# Antibody Fv substitutions against a DUF4160 protein

Target, a DUF4160 domain-containing protein from Paraburkholderia: MPIIARIDGLIIVIYPHDHTPPHVHVLGPDGEIIYELNCPAGPVSIREVRGYSEREARKLAKRVNELVPFLCSAWKGIHA

Starting binder, with VH and VL each numbered sequentially: VH: QVQLVQSGAEVKKPGASVKVSCKAFGYNFFLDQIHWVRQAPGQGLEWVGWIFNVFDSTRYAQKFQGRVTMTRDTSISTAYMELSRLRSDDTAVYYCARLNRENRGAMDSWGQGTMVTVSS VL: DIQMTQSPSSVSASVGDRVTIACQASQYIRNMLNWYQQRPGKAPQLLIYKASNLQSGVPSRFSGSGSGTDFTLTINSLQPEDFATYYCQQDRFKNVTFGGGTKLEIK

In silico complex, binder last:
Amino acid sequence: MPIIARIDGLIIVIYPHDHTPPHVHVLGPDGEIIYELNCPAGPVSIREVRGYSEREARKLAKRVNELVPFLCSAWKGIHA
Amino acid sequence: QVQLVQSGAEVKKPGASVKVSCKAFGYNFFLDQIHWVRQAPGQGLEWVGWIFNVFDSTRYAQKFQGRVTMTRDTSISTAYMELSRLRSDDTAVYYCARLNRENRGAMDSWGQGTMVTVSS
Amino acid sequence: DIQMTQSPSSVSASVGDRVTIACQASQYIRNMLNWYQQRPGKAPQLLIYKASNLQSGVPSRFSGSGSGTDFTLTINSLQPEDFATYYCQQDRFKNVTFGGGTKLEIK
């Protein structure tokens, strides 16, 4: 199960077959935002936004940044 | 190796409803977004809507609002599209397609299509 | 509601020809434009995603270009199997929109 974390009704996913650089898919009811993690410390960069606005993606990035050390560790564990 | 297999052809009278199924074989049906696209004879592709399985969230084209319902049963990896109050111009092939979120963001897997014929 | 306009609606060409198909979005969609090929009696198949990336197994004679609102599919040396209908499709927004299609016929 590739779900790594949940944020306010969104889910953060790392797929086993995804390639570097380290990134996460943040899925919501209306779409998806892909953030490059910029491991080990971030801050995240927006790679792709679908169904959400750029403003929403930038706002959510602040929340995702709080999880970057955890997400980077999860990426490494899945792709080791 | 995602594969989408749809239910068989349907013949309906005006006013009836039809429910088309789309069974997925492959990884992560629960996280898939399934699109429904139809094509009337000799016509182009027309998006009907999508369901995002994990959220049970849906979005329908305005033309179909109030007549279409998309659902899924994650225990059998199957998505459904139900279209009600059928009329002759609903005659079309109905496709399901998976939007690939792992690498592409595009509909890279399509069902074989289900012919729905609405005739008096 | 975003509109996708394809041109031409049909084109006749010979094997070996270079063919160009245009797709225009009514709103800015960055590179979030996909191309599909549909042979008669078959389901559509993905050719190009994100404007310019070839799907696995697609011959290199196919190419895509553009960003923003104006996009182009090019076939450089048409083969008999390329006679089909081609659709563009945007996926930037919550609603998906297909272009009206371009039928490529043998001359």
């Amino acid at each position: 199960m590739p779900i790594i974390a949940r944020i306010d009704g969104l889910i953060i996913v790392i797929y086993p077959h995804d390639h570097t650089p380290p990134h996460v898919h943040v899925l919501g009811p209306d779409g998806e935002i892909i953030y490059e993690l910029n491991c080990p410390a971030g801050p995240v960069s927006i790679r792709e936004v679908r169904g959400y606005s750029e403003r929403e993606a930038r706002k959510l990035a602040k929340r995702v940044n709080e999880l970057v050390p955890f997400l980077c560790s999860a990426w490494k564990g899945i792709h080791a | 190796q995602v594969q989408l297999v749809q239910s068989g052809a349907e013949v309906k009278k005006p006013g009836a409803s039809v429910k088309v199924s789309c069974k997925a074989f492959g990884y992560n049906f629960f996280l898939d977004q399934i699109h429904w696209v139809r094509q009337a004879p000799g016509q182009g592709l027309e998006w009907v809507g999508w369901i995002f399985n994990v959220f049970d969230s849906t979005r329908y084209a305005q033309k179909f609002q109030g007549r279409v319902t998309m659902t899924r049963d994650t225990s059998i990896s199957t998505a459904y599209m139900e279209l009600s109050r059928l009329r002759s111009d609903d005659t079309a092939v109905y496709y399901c397609a998976r939007l690939n979120r792992e690498n592409r963001g595009a509909m890279d897997s399509w069902g074989q299509g289900t012919m729905v014929t609405v005739s008096s | 509601d975003i509109q996708m306009t394809q041109s031409p609606s049909s084109v006749s060409a010979s094997v070996g020809d270079r063919v160009t198909i245009a797709c225009q979005a009514s709103q800015y969609i960055r590179n979030m434009l996909n191309w599909y090929q549909q042979r008669p009696g078959k389901a559509p198949q993905l050719l190009i995603y994100k404007a310019s990336n070839l799907q696995s197994g697609v011959p290199s004679r196919f190419s895509g270009s553009g960003s923003g609102t104006d996009f182009t599919l090019t076939i450089n040396s048409l083969q008999p199997e390329d006679f089909a209908t081609y659709y563009c499709q945007q996926d930037r927004f919550k609603n998906v929109t297909f272009g009206g299609g371009t039928k490529l016929e043998i001359k």

All structures and binding outcomes here are computed predictions, not assay measurements.

## Glycine in place of VH Phe55

In CDR-H2, VH Phe55 rests against target Ile11, Leu27, Gly28 and Pro29. Can glycine go here without costing binding?

Result: Yes, predicted binding holds about steady. Glycine only grazes target Ile11, but the pose shifts and VH Gln33 gains a hydrogen bond to target Arg50. That rearrangement may offset the missing ring. The start remains the working design.

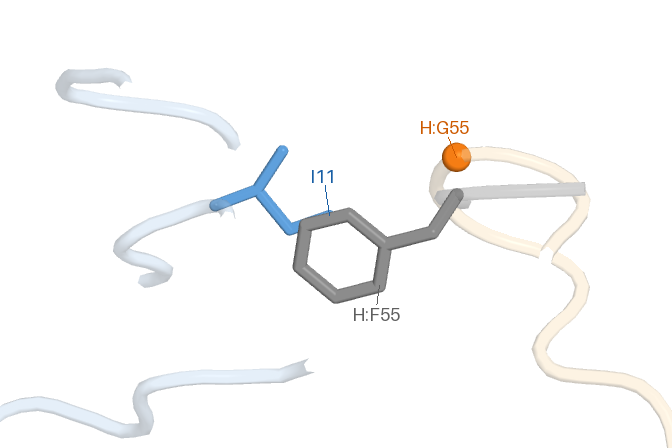
Glycine (orange) in place of VH Phe55 (gray, overlaid on the new pose), with target Ile11 (blue). Dashes in these pictures mark polar contacts in a single prediction; the text follows the consensus of the predictions, so the two can differ.

## Tryptophan in place of VH Gln33

VH Gln33, in CDR-H1, has no lasting contact with the target. Would tryptophan compromise the binder's hold?

Result: Unlikely; the hold is predicted to tighten. The indole lies against target Gly31, whose lack of a side chain probably leaves room for a broad ring. This becomes the working design.

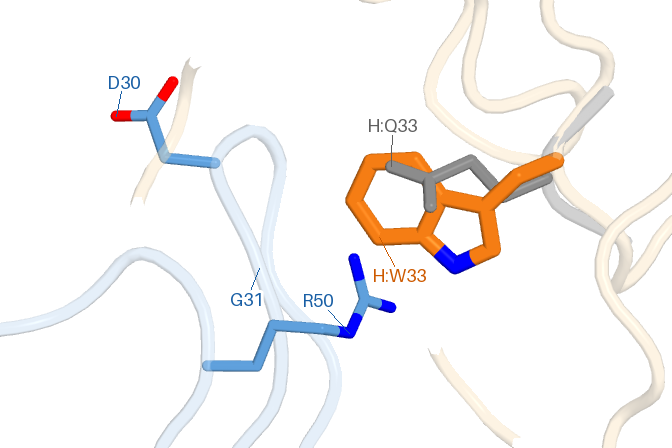
Tryptophan in place of VH Gln33, with target Asp30, Gly31 and Arg50.

## Tyrosine in place of VH Phe55

VH Phe55 covers target Ile11 and Leu27 through Pro29. Does tyrosine, which adds only a hydroxyl, leave binding intact?

Result: No, it severely impairs predicted binding. Tyrosine hydrogen-bonds to the backbone of target Gly9 and Ile11 but stops packing against Ile11 and Leu27, while VH Ser57 loses its bond to target Pro29. Satisfying the hydroxyl may pull the ring out of position.

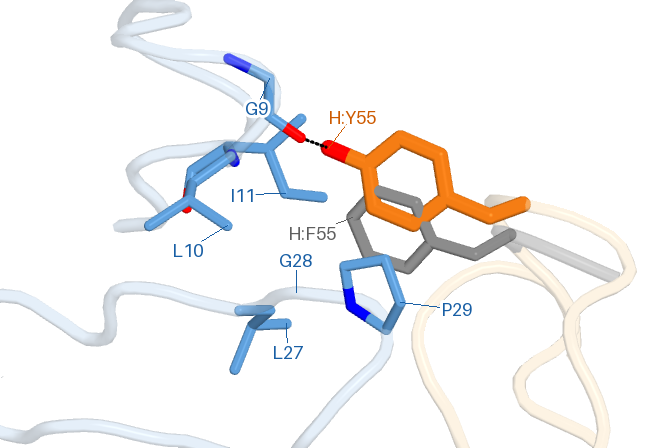
Tyrosine in place of VH Phe55, with target Gly9, Ile11, Leu27 and Pro29.

## Isoleucine in place of VH Leu31

VH Leu31, in CDR-H1, touches target Pro2. Does isoleucine make the antibody bind better?

Result: No, it is predicted to bind far worse. Isoleucine reaches target Pro2, Ile3 and Tyr15, while VH Phe30 leaves target Met1 and VL Arg92 loses its bond to target Tyr52. Branching nearer the backbone may strain the loop, though the contacts hardly explain so large a drop.

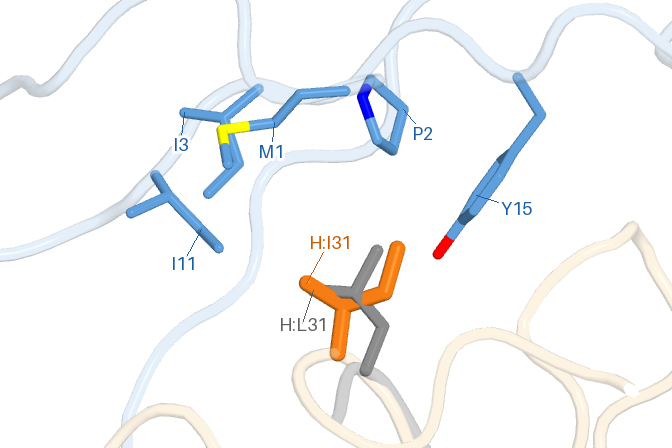
Isoleucine in place of VH Leu31, with target Met1, Pro2, Ile3 and Tyr15.

## Phenylalanine in place of VL Met32

VL Met32, in CDR-L1, lies against Glu48 and Arg50 on a target strand. Is phenylalanine likely to make the binder stickier?

Result: No, the modelled binder is less sticky. The ring meets the same residues, but VL Asp91 stops packing against target Arg50 and VL Arg92 loses its backbone bond to target Gly51. A rigid ring may crowd CDR-L3 where flexible methionine fits.

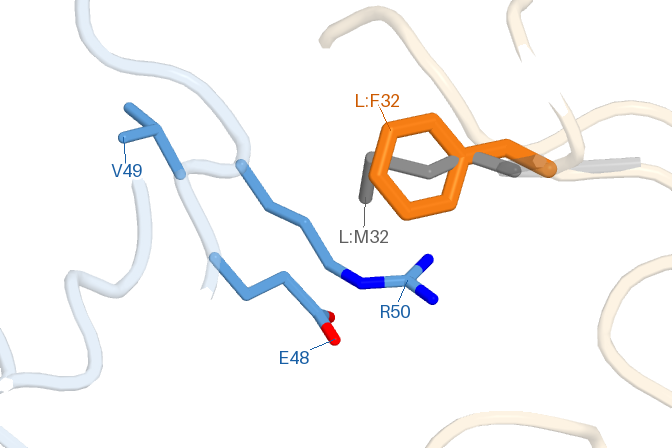
Phenylalanine in place of VL Met32, with target Glu48, Val49 and Arg50.

## Leucine in place of VH Arg104

VH Arg104, in CDR-H3, only brushes target Glu48 and Arg50. Can leucine replace it without a loss of binding?

Result: No, binding is expected to drop. Leucine packs against target Ile34 and Glu48, and its backbone bonds to Arg50. These gains do not explain the decline, although removing a positive charge near target Glu48 might contribute.

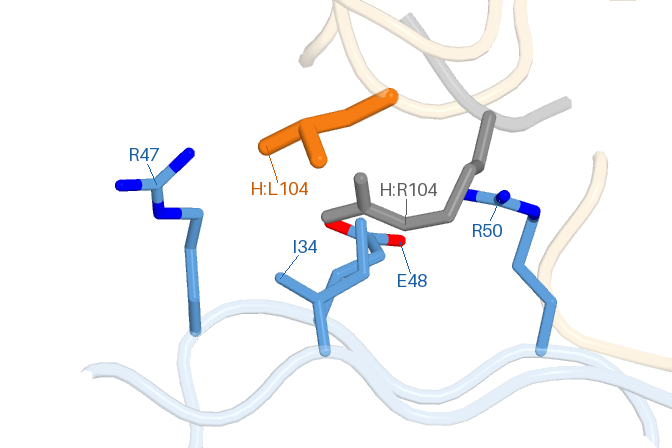
Leucine in place of VH Arg104, with target Ile34, Glu48 and Arg50.

## Glycine in place of VH Arg101

In the working design, VH Arg101 of CDR-H3 leans on target Tyr15. Would glycine loosen the hold?

Result: Unlikely; the computed hold tightens. Glycine only skims target Tyr15, His25 and Glu32, but VH Leu99 now meets target Arg50 and VH Glu102 bonds to the backbone of target His17. Shedding bulk probably lets the loop settle. The substitution is kept, although VL Lys94 loses its salt bridge to target Asp30.

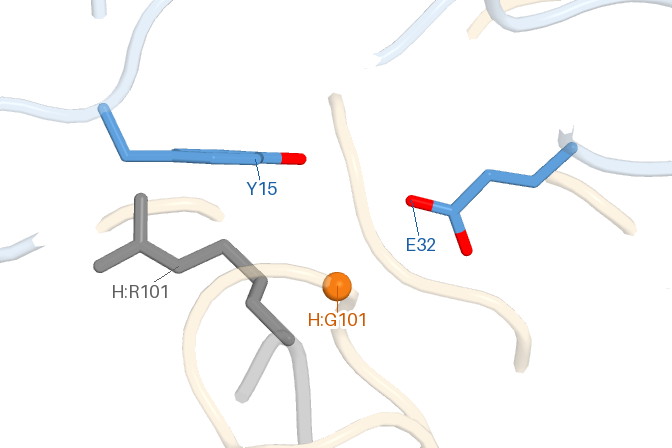
Glycine in place of VH Arg101, with target Tyr15 and Glu32.

## Asparagine in place of VL Lys50

VL Lys50, in CDR-L2, forms a salt bridge with target Glu48. Does asparagine preserve binding?

Result: No, predicted binding suffers. Asparagine hydrogen-bonds to the same glutamate, but a neutral amide is probably a poorer partner for its negative charge. The bridge from VL Lys94 to target Asp30 returns, while VH Leu99 parts from target Arg50.

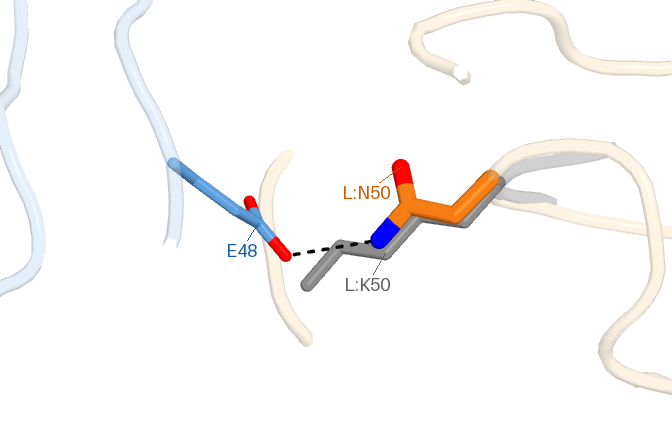
Asparagine in place of VL Lys50, with target Glu48.

## Tyrosine in place of VH Leu99

VH Leu99, in CDR-H3, sits against target Arg50. Does tyrosine improve binding?

Result: Yes, predicted binding goes up. Tyrosine keeps that packing and adds hydrogen bonds to target Glu32 and Arg50. A ring with a polar tip seems to suit this charged patch better than plain hydrocarbon does. It joins the working design.

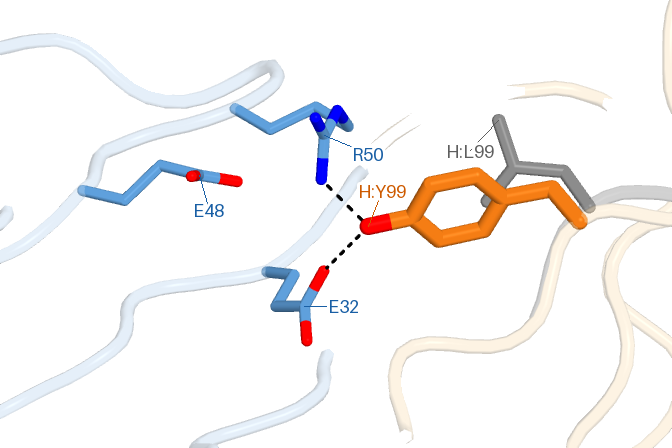
Tyrosine in place of VH Leu99, with target Glu32, Glu48 and Arg50.

## Serine in place of VH Phe55

VH Phe55 still spans target Ile11 and Leu27 through Pro29. Is serine likely to give a stickier binder?

Result: No, a less sticky one is predicted. Serine finds no stable contact, and VH Ser57 loses its bond to target Pro29. Lost nonpolar packing is the likely cost, one that glycine may have escaped through a shifted pose in an earlier sequence.

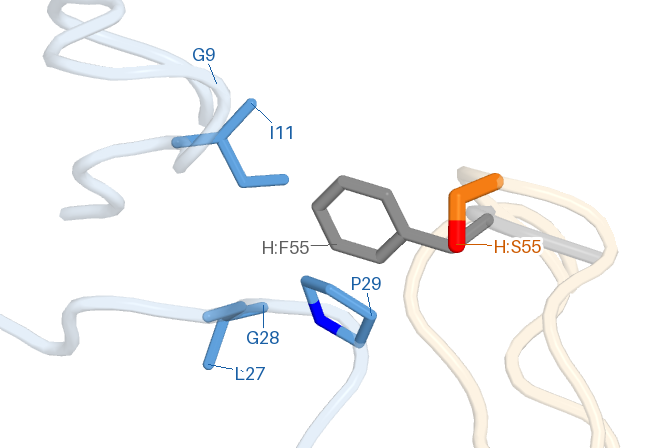
Serine in place of VH Phe55, with target Ile11, Leu27 and Pro29.

## Serine in place of VH Gly101

VH Gly101 lightly touches target Tyr15, His25 and Glu32. Can serine be used without sacrificing binding?

Result: Yes, binding is expected to stay about level. Serine hydrogen-bonds to target Tyr15, while VH Glu102 loses its bond to the backbone of target His17. Either small residue apparently fits, and the working design keeps glycine.

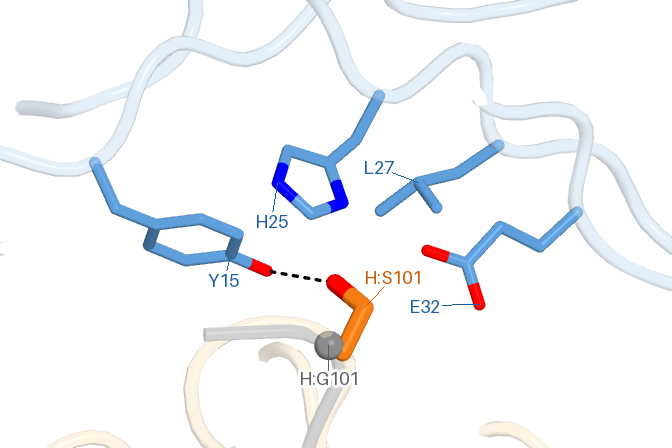
Serine in place of VH Gly101, with target Tyr15, His25 and Glu32.

## Leucine in place of VH Glu102

VH Glu102, in CDR-H3, contacts target Tyr15 and hydrogen-bonds to His17, close to the like-charged Asp18. Would leucine compromise the hold?

Result: Yes, the predicted hold weakens sharply. Leucine lies instead against target Glu32, Ile34 and Glu48 through Arg50, and VH Tyr99 loses its hydrogen bonds. The nonpolar side chain probably reorganizes the loop, at a cost exceeding any relief from charge repulsion.

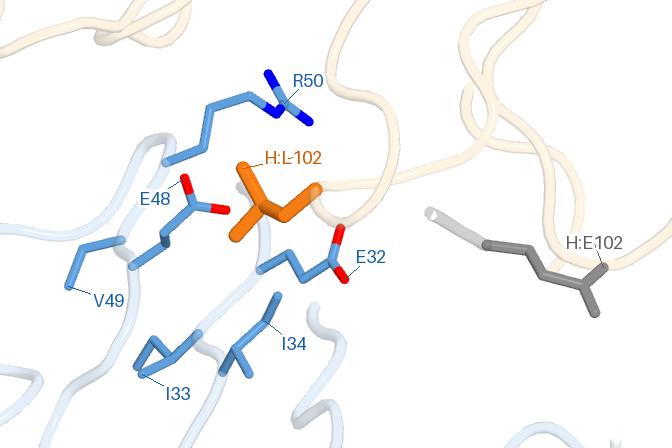
Leucine in place of VH Glu102, with target Glu32, Ile34, Glu48 and Arg50.

## Threonine in place of VH Asn103

VH Asn103, in CDR-H3, has no consistent partner on the target. Does threonine leave binding intact?

Result: Yes, modelled binding is essentially untouched. Threonine finds no partner either, which probably explains the tolerance. Asparagine stays.

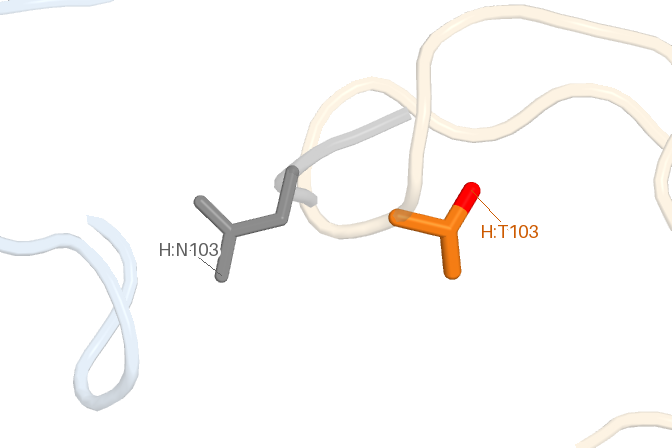
Threonine in place of VH Asn103, with no target residue near enough to draw.

## Tryptophan in place of VH Phe52

VH Phe52, in CDR-H2, presses on target Leu27 and Gly28. Does tryptophan bind better here?

Result: No, predicted binding is much worse. The larger ring also reaches target Ile11 and Pro29, but VH Phe55 loses target Ile11 and Leu27, and VH Trp50 loses target Asp30. Tryptophan appears to displace its aromatic neighbours.

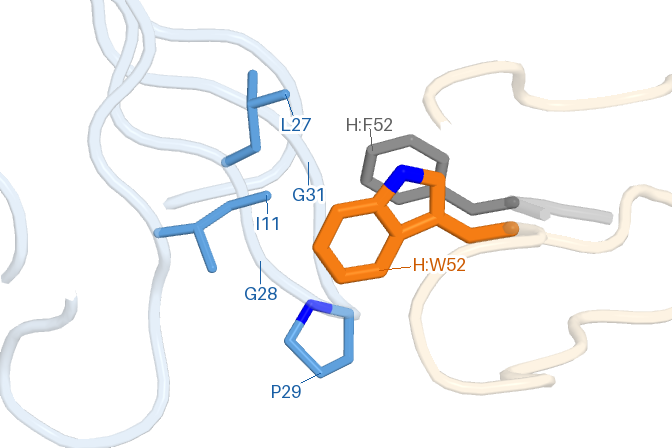
Tryptophan in place of VH Phe52, with target Ile11, Leu27, Gly28 and Pro29.

## Lysine in place of VH Phe52

The ring of VH Phe52 covers target Leu27 and Gly28. Is lysine likely to make the binder stickier?

Result: No, it is expected to be less sticky. Lysine keeps target Gly28 and bonds to the backbone of Gly31 but gives up Leu27. A slender, charged side chain probably covers this nonpolar spot poorly.

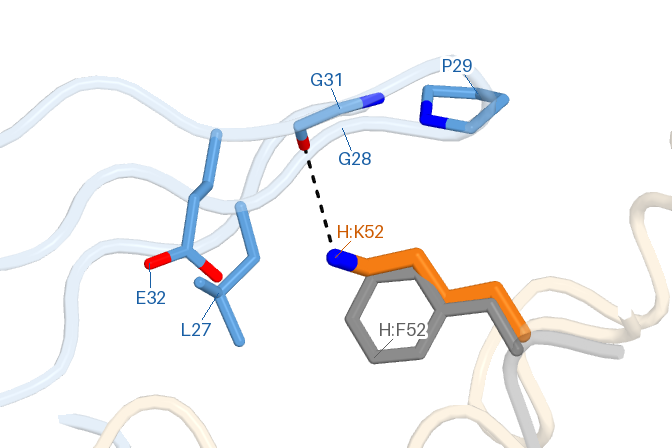
Lysine in place of VH Phe52, with target Leu27, Gly28 and Gly31.

## Serine in place of VL Arg30

VL Arg30, in CDR-L1, now makes only glancing contact with Glu54 in a target helix. Can serine stand in without weakening binding?

Result: Yes, predicted binding is about the same. Serine makes no steady contact, suggesting that arginine contributes little here. The working design is unchanged.

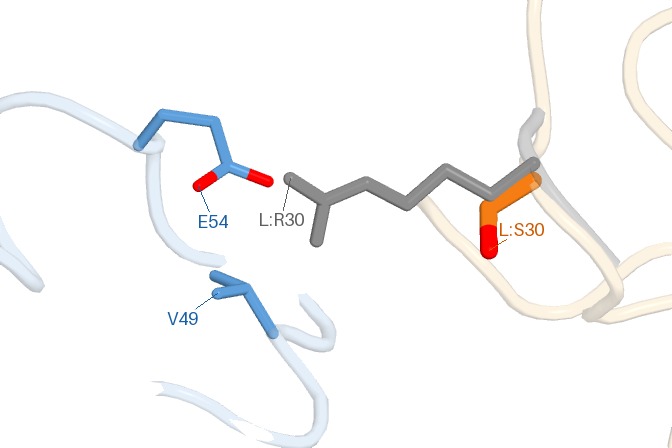
Serine in place of VL Arg30, with target Val49 and Glu54.

## The substitutions carried forward

The best design has tryptophan in place of VH Gln33, tyrosine in place of VH Leu99 and glycine in place of VH Arg101. It is predicted to bind far better than the start, with a confidently modelled interface.

Its sequence: VH: QVQLVQSGAEVKKPGASVKVSCKAFGYNFFLDWIHWVRQAPGQGLEWVGWIFNVFDSTRYAQKFQGRVTMTRDTSISTAYMELSRLRSDDTAVYYCARYNGENRGAMDSWGQGTMVTVSS VL: DIQMTQSPSSVSASVGDRVTIACQASQYIRNMLNWYQQRPGKAPQLLIYKASNLQSGVPSRFSGSGSGTDFTLTINSLQPEDFATYYCQQDRFKNVTFGGGTKLEIK

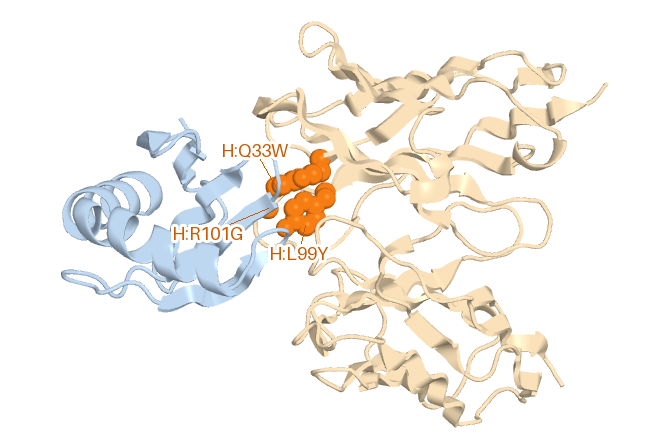
The final complex, with the target pale blue, the binder pale orange and the substituted side chains as orange spheres.

## What this target wants from a binder

The predictions favor closely fitted aromatic rings over target Ile11 and Leu27 through Gly31: tryptophan at VH 33 and phenylalanine at VH 52 and 55. They disfavor tryptophan or lysine at VH 52 and tyrosine or serine at VH 55, where glycine is tolerated in the starting design with a shifted pose.

Around target Glu32, Glu48 and Arg50, they favor polar and oppositely charged partners, namely VH Tyr99, VL Lys50 and VL Asp91, with methionine rather than phenylalanine at VL 32. Near target Tyr15 and His17, they favor a small residue at VH 101 beside the hydrogen-bonding VH Glu102.

VH 103 and VL 30 accept the small polar replacements tried. Extra contacts alone are a poor guide: isoleucine at VH 31 and leucine at VH 102 or 104 all touch more of the target, yet all lower predicted binding.